# Reading a minibinder interface, edit by edit

The starting design was a helical minibinder of 86 residues, set against a plasmid stabilization system protein from Actinomycetota.

Target sequence: MSDAYKIAFTAPARRALRRLPEKVATAAVEFLYGSLAANPHRVGKPLQLQLAGPYSARRGDYRIIYRIDTDNHRVEIVAIEHRADAYRPRG

Starting binder sequence: PMDEELFEELRKEISELHKKAEEKKGISMKELQEMAKEYVKELKKRGIAFEAVQKAGESLYEEWKGHPGFDLFVLMMIFILDFLDQ

Structure prediction before any mutation:
């Protein structure tokens, strides 16, 4: 029985992914459809200590903000934040 | 679902676009976005609904999962849907 969550993106999350450097975007896709889809409750932490809020998963140079819809077995990607100082050109 | 013929046509078009992208070894994200924009212009001229394109893409996700072109396919679909939603 497959327990992988379905992945959906908000419009802002799609825009964020489009703006990522190629290698970061590829890594994010692998994480989202791999580990995060398989176990979204474990790979991230609630942003607040109370339940029913968004989760955050940190993956080196980027962080995924998402909501888990357990009833529909679906994860909605709300934001993708990239650490600009990791890829900022040296000027 | 309005039209099985449209659904299959979209699946075929998206698959063909993905294969074109795969054949361009080392395709850049800029080039991939340009391909997506061109396709979206045609979709808009045909009046194709966002949900129809999304559904066609989701059906193809199962076929590409676990294959080398999966990441490229996902990125391509994200760009198509992002541009279509604008």
């Amino acid at each position: 029985m497959s327990d992988a969550y379905k992945i959906a993106f908000t419009a802002p999350a799609r825009r964020a992914l489009r703006r990522l450097p190629e290698k970061v975007a590829t890594a994010a896709v692998e994480f989202l459809y791999g580990s995060l889809a398989a176990n979204p409750h474990r790979v991230g932490k609630p942003l607040q200590l109370q339940l029913a809020g968004p989760y955050s998963a940190r993956r080196g140079d980027y962080r995924i903000i998402y909501r888990i819809d357990t009833d529909n077995h679906r994860v909605e990607i709300v934001a993708i934040e990239h650490r600009a100082d990791a890829y900022r050109p040296r000027g | 679902p309005m039209d099985e013929e449209l659904f299959e046509e979209l699946r075929k078009e998206i698959s063909e676009l993905h294969k074109k992208a795969e054949e361009k070894k080392g395709i850049s994200m800029k080039e991939l976005q340009e391909m997506a924009k061109e396709y979206v212009k045609e979709l808009k001229k045909r009046g194709i609904a966002f949900e129809a394109v999304q559904k066609a893409g989701e059906s193809l996700y199962e076929e590409w999962k676990g294959h080398p072109g999966f990441d490229l396919f996902v990125l391509m679909m994200i760009f198509i849907l992002d541009f279509l939603d604008q």

The binder's fourth helix supplied most of the interface. Its Phe70, Val74, Leu75 and Ile78 covered a largely hydrophobic target surface formed by Phe9, Leu17, Val29 and Tyr33. Farther along that helix, Asp82 and Asp85 formed salt bridges with target Arg18 and Arg14, respectively. The second helix added contacts through Met29 and Gln33, and the third through Phe50 and Tyr61.

Binding was never measured, and every structure and effect described here is a computed prediction. Each variant was made from, and compared with, the best design up to that point, called the reference. All edits were to the binder.

## 1. Tyr61Ile

Tyr61, in the binder's third helix, rested against target Tyr33. For Tyr61Ile, the predicted outcome was a large gain of affinity, and this variant became the reference.

Isoleucine still met target Tyr33, while binder Met29 lost its contact with target Ala25. These contacts did not explain the gain, although a smaller side chain may have relieved crowding near the target's ring.

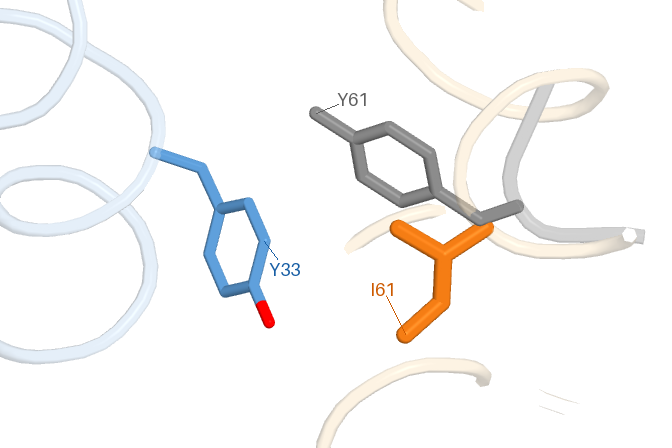
Tyr61Ile is shown beside target Tyr33, with the old side chain in gray, the new one in orange and the target in blue. Here and below, any dashes link polar atoms that lie close in one sampled model; a bond that most other predictions lack is treated as absent in the text.

## 2. Leu81Pro

Leu81, in the binder's fourth helix, lay against target Arg14. In the prediction, Leu81Pro probably left the binder holding the target far less tightly, so leucine was kept.

No reliable bound arrangement emerged. Proline lacks the backbone amide hydrogen that a helix uses for hydrogen bonding, so it plausibly distorted the main binding helix.

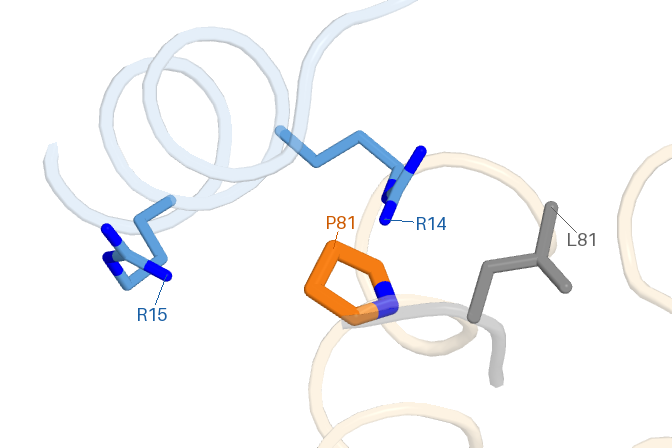
Leu81Pro is shown with target Arg14 and Arg15.

## 3. Met29Leu and Ile78Val

Met29, in the binder's second helix, touched target Glu22, while Ile78, in the fourth, sat among target Phe9, Arg14 and Leu17. Together, Met29Leu and Ile78Val appeared to improve predicted binding, and both were carried forward.

Val78 kept the same partners. Leu29 stayed against target Glu22 and added a backbone hydrogen bond to it, and binder Leu75 now reached target Leu17. The surfaces may have settled together more closely, but neither edit could be credited alone.

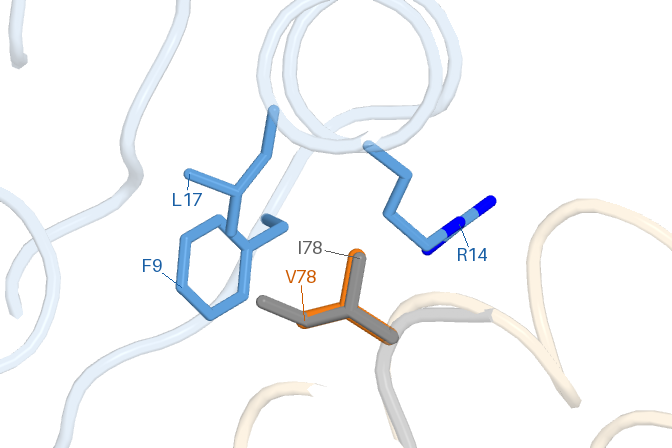
Ile78Val is shown among target Phe9, Arg14 and Leu17.

## 4. Leu81Gly

Binder Leu81 still leaned on target Arg14. The edit modeled here was Leu81Gly, and it appeared to impair binding. The reference was unchanged.

Glycine hardly reached the arginine. It offers no side chain to lie along arginine's hydrocarbon stem and is a poor helix former, so lost packing and a looser helix were both likely costs.

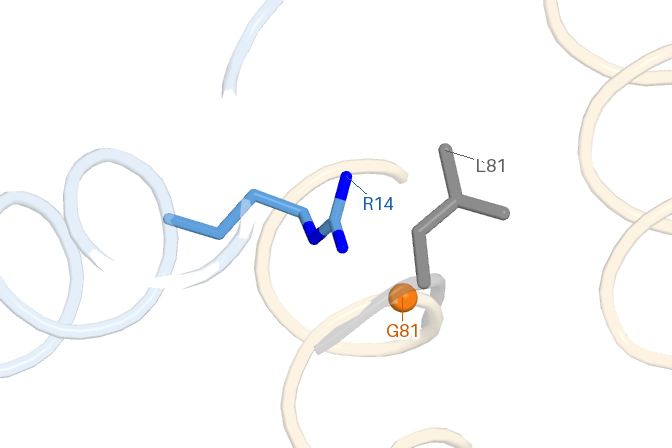
Leu81Gly is shown next to target Arg14.

## 5. Asp71Thr

Asp71, early in the binder's fourth helix, touched target Val29 and Glu30, which put like charges close together. The predicted effect of Asp71Thr on binding was positive, and the edit joined the reference.

Thr71 lay against target Thr26 and Val29. A neutral side chain probably removed the repulsion from target Glu30, and threonine's methyl group may also have suited these neighbors.

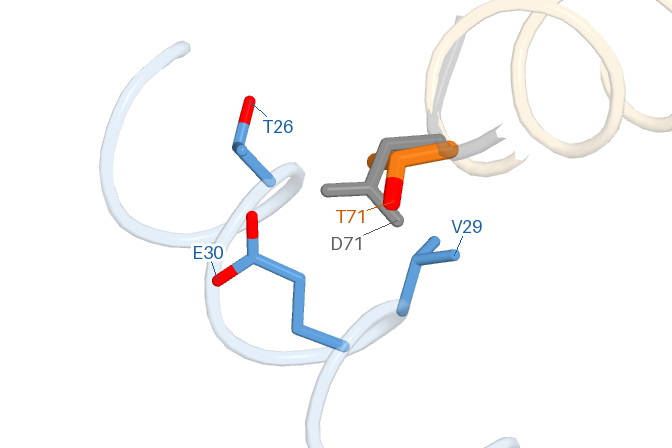
Asp71Thr is shown with target Thr26, Val29 and Glu30.

## 6. Val74Asn

Val74, in the binder's fourth helix, nestled against target Val29 and Tyr33. For Val74Asn, the predicted outcome was a loss of affinity, and valine stayed.

Asparagine retained only the contact with target Tyr33. Nearby, binder Thr71 parted from target Thr26, and binder Leu75 from target Leu17. A polar amide probably fitted poorly on this hydrophobic patch, where it would shed water without good hydrogen bonds in return.

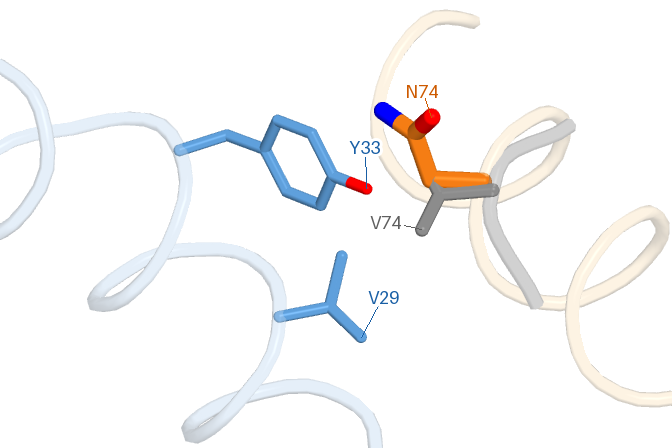
Val74Asn is shown beside target Val29 and Tyr33.

## 7. Phe83Tyr

Phe83, late in the binder's fourth helix, lay against target Arg18. Phe83Tyr probably left the modeled binder holding the target about as tightly, and it was not adopted.

Tyrosine made the same contact, so its added hydroxyl apparently contributed little.

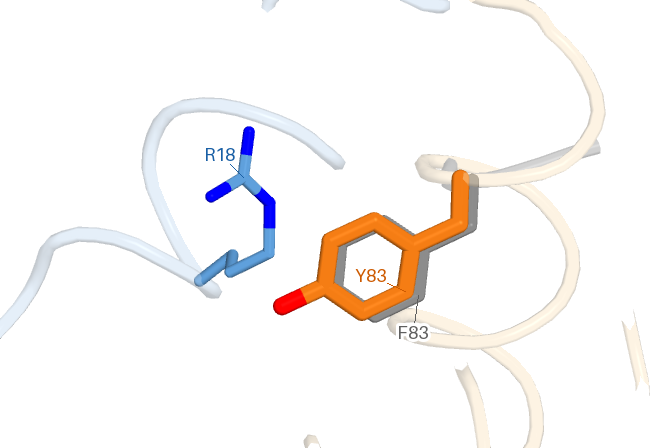
Phe83Tyr is shown with target Arg18.

## 8. Asp85Trp

Asp85, near the binder's C terminus, formed a salt bridge with target Arg14. Asp85Trp appeared to have essentially no effect on predicted binding, so the reference stood.

Tryptophan gave up that bridge and settled on target Ala11, while binder Asp82 gained a salt bridge with target Arg15. The new interactions may have offset the lost one, or the original bridge may have been worth little.

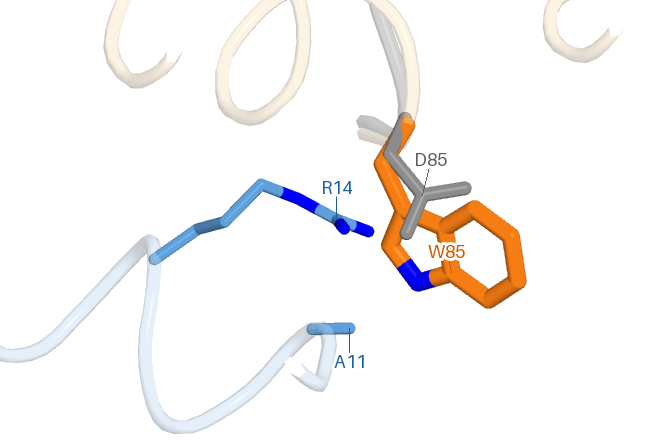
Asp85Trp is shown near target Ala11 and Arg14.

## 9. Val74Tyr

Binder Val74 sat against target Val29 and Tyr33. Modeled in this case was Val74Tyr, which appeared to impair binding severely and was set aside.

Tyrosine kept the contact with target Val29 but exchanged target Tyr33 for Phe9. Its ring was probably too large for the space that valine filled. Taken with the asparagine variant, this suggested a site suited to a side chain both compact and nonpolar.

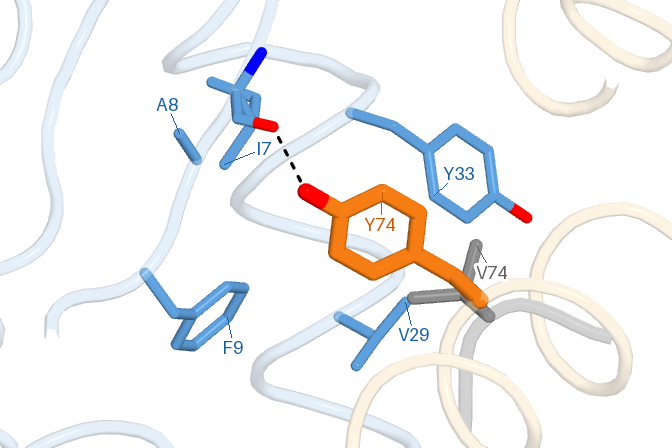
Val74Tyr is shown with target residues including Phe9, Val29 and Tyr33.

## 10. Ile61Ala

In the current reference, binder Ile61 only grazed target Tyr33. The computed effect of Ile61Ala on binding was roughly neutral, and isoleucine was retained.

Alanine made no consistent contact with the target. The earlier gain at this position therefore probably came from removing tyrosine, more than from any packing that isoleucine supplied.

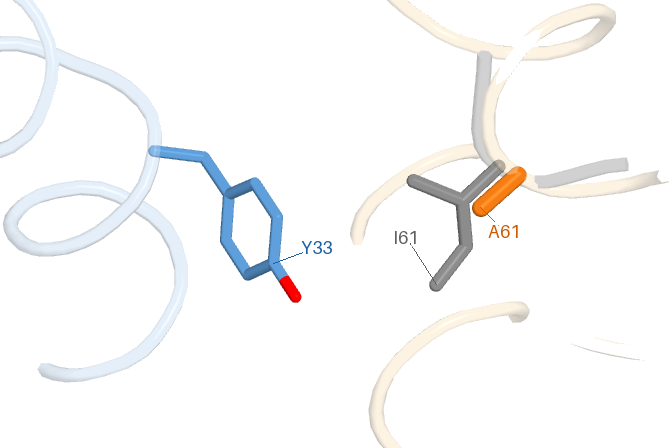
Ile61Ala is shown with target Tyr33.

## 11. Phe83Glu

The ring of binder Phe83 rested on target Arg18. For Phe83Glu, the predicted outcome was no appreciable change in affinity, and phenylalanine stayed.

Glutamate formed a salt bridge with target Arg18, while binder Asp82 lost its packing against that arginine. Charge pairing may simply have replaced packing of similar value, a reminder that a new salt bridge need not bring a net gain.

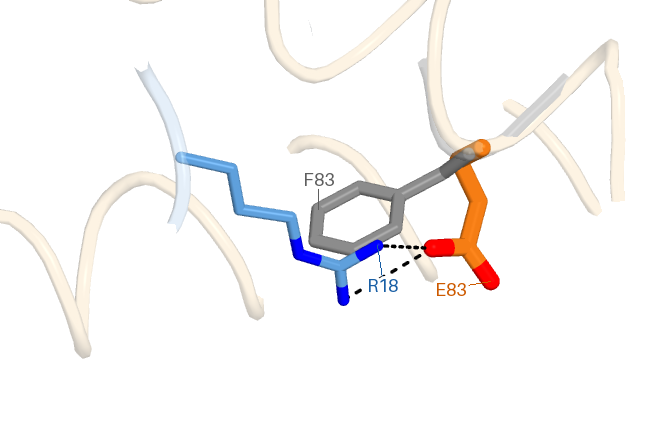
Phe83Glu is shown beside target Arg18.

## 12. Lys65Arg

Lys65, in the loop before the binder's fourth helix, just brushed target Ala4. By prediction, Lys65Arg probably left binding about as tight, and it was not carried forward.

Arginine made a hydrogen bond to the backbone of target Tyr5. At the rim of an interface such a bond competes with water, which may explain its negligible return.

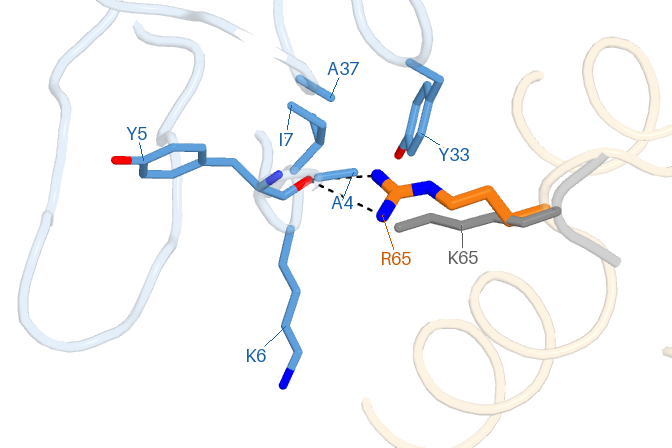
Lys65Arg is shown with target residues including Ala4, Tyr5, Lys6 and Ile7.

## 13. Leu29Met and Gln33Tyr

In the binder's second helix, Leu29 touched target Glu22 and made a backbone hydrogen bond to it. Binder Gln33 lay against target Arg18 and hydrogen bonded to its backbone. Leu29Met with Gln33Tyr appeared to impair predicted binding greatly, and neither edit was kept.

The binder shifted on the target, and neither new residue held a stable contact. Methionine had reached target Glu22 in earlier designs, which cast some suspicion on the bulky tyrosine and the loss of glutamine's hydrogen bond. The paired edits, however, could not be separated.

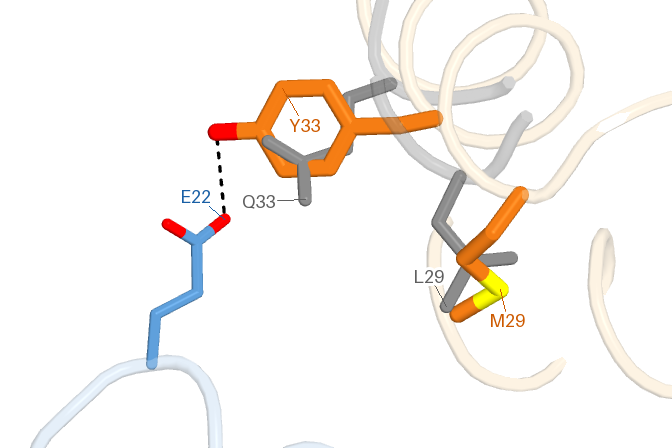
Leu29Met and Gln33Tyr are shown with target Glu22, the old binder being superimposed on the new pose.

## 14. Leu75Phe

Leu75, in the binder's fourth helix, contacted target Leu17 and Val29. When Leu75Phe was modeled, it appeared to leave binding largely unaffected, so leucine remained.

The ring lay across target Ala25, Thr26 and Val29 and no longer met Leu17, while binder Thr71 lost its contact with target Thr26. This site apparently had room to trade one hydrophobic arrangement for another.

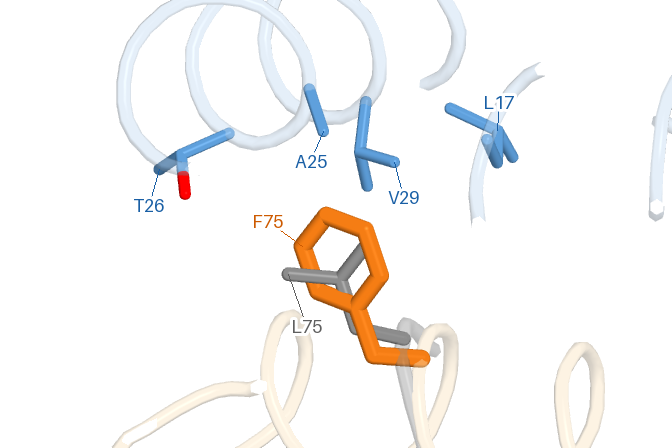
Leu75Phe is shown among target Leu17, Ala25, Thr26 and Val29.

## 15. Leu75His and Asp85Leu

Binder Leu75 spanned target Leu17 and Val29, and binder Asp85 paired with target Arg14. The combined effect of Leu75His and Asp85Leu on predicted binding was strongly negative, and the reference stood.

His75 touched target Ala25 and Val29, while Leu85 scarcely reached target Arg14. Binder Phe50 and Asp82 also lost their packing on that arginine, and binder Thr71 left target Thr26. Since position 85 had tolerated losing its salt bridge before, polar histidine on a hydrophobic patch was a plausible cause. Loosening around the arginine could also have mattered, and neither edit was tested alone.

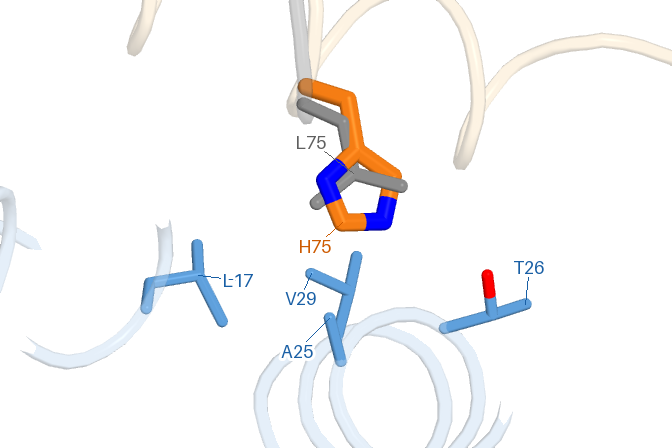
Leu75His is shown with target Leu17, Ala25, Thr26 and Val29.

## 16. Leu29Asn

Binder Leu29 engaged target Glu22 through packing and a backbone hydrogen bond. For Leu29Asn, the predicted outcome was essentially unchanged affinity, and leucine was kept.

Asparagine preserved both interactions. A bond made through the backbone does not require a particular side chain, which may be why a polar residue served about as well.

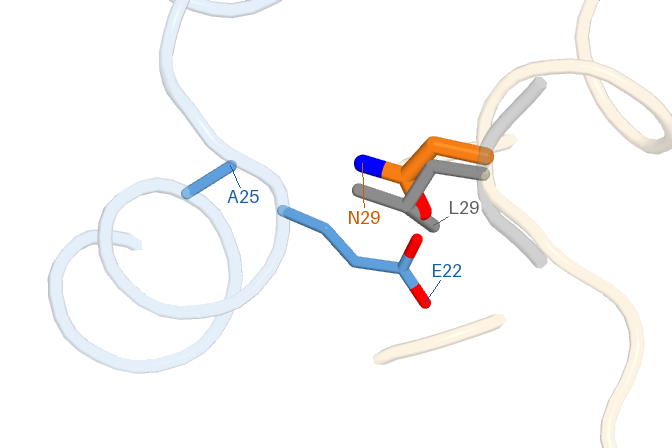
Leu29Asn is shown near target Glu22 and Ala25.

## 17. Ser28Tyr and Leu81Trp

Ser28, in the loop before the binder's second helix, lightly touched target Glu22, and binder Leu81 lay on target Arg14. Ser28Tyr with Leu81Trp probably left the modeled binder holding the target less tightly, and the pair was not adopted.

Tyr28 still only skimmed target Glu22, while Trp81 met target Phe9 as well as Arg14. However, binder Leu29 lost its backbone hydrogen bond to target Glu22, and binder Phe50 parted from target Arg14. Either large ring might have displaced its neighbors, so the loss could not be assigned to one edit.

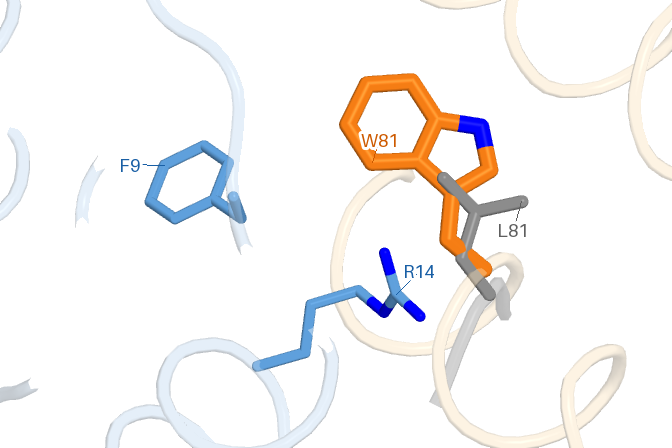
Leu81Trp is shown beside target Phe9 and Arg14.

## The final design and what the predictions favor

The best design overall was variant 5, which carried Met29Leu, Tyr61Ile, Asp71Thr and Ile78Val. It was predicted to bind far better than the starting design, and its interface was modeled with confidence.

Final binder sequence: PMDEELFEELRKEISELHKKAEEKKGISLKELQEMAKEYVKELKKRGIAFEAVQKAGESLIEEWKGHPGFTLFVLMMVFILDFLDQ

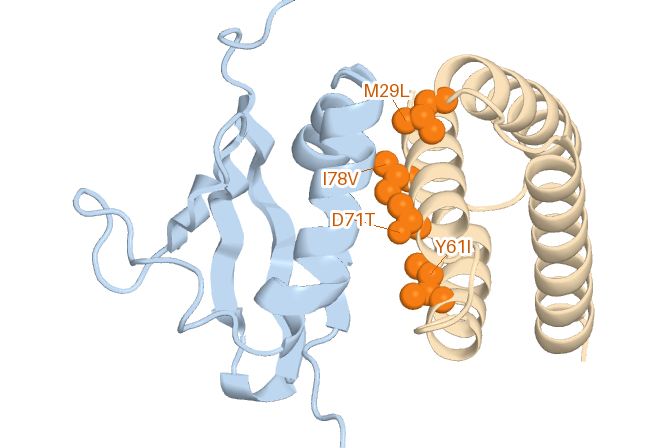
The whole final complex is shown with the target in pale blue, the binder in pale orange and the side chains that differ from the start as orange spheres.

The predictions favored a binder whose fourth helix laid nonpolar side chains across target Phe9, Leu17, Val29 and Tyr33. That meant compact valine at binder position 74, leucine or phenylalanine at 75, and valine at 78, although the last was introduced only alongside another edit. Neutral threonine was preferred at position 71, near target Glu30, and leucine at 81, against target Arg14. At position 61, isoleucine or alanine served better than tyrosine.

Binder positions 29, 65, 83 and 85 tolerated the single edits tried there. Binder Phe70 on target Tyr33, Phe50 on target Arg14, and Gln33, Phe79 and Asp82 on target Arg18 also formed part of the interface, but none was varied alone, so their requirements remained open.

The predictions argued against a negative charge at binder position 71, a polar or bulky residue at 74, and proline or glycine at 81. With less certainty about which edit was responsible, they also disfavored Leu29Met with Gln33Tyr, Leu75His with Asp85Leu, and Ser28Tyr with Leu81Trp.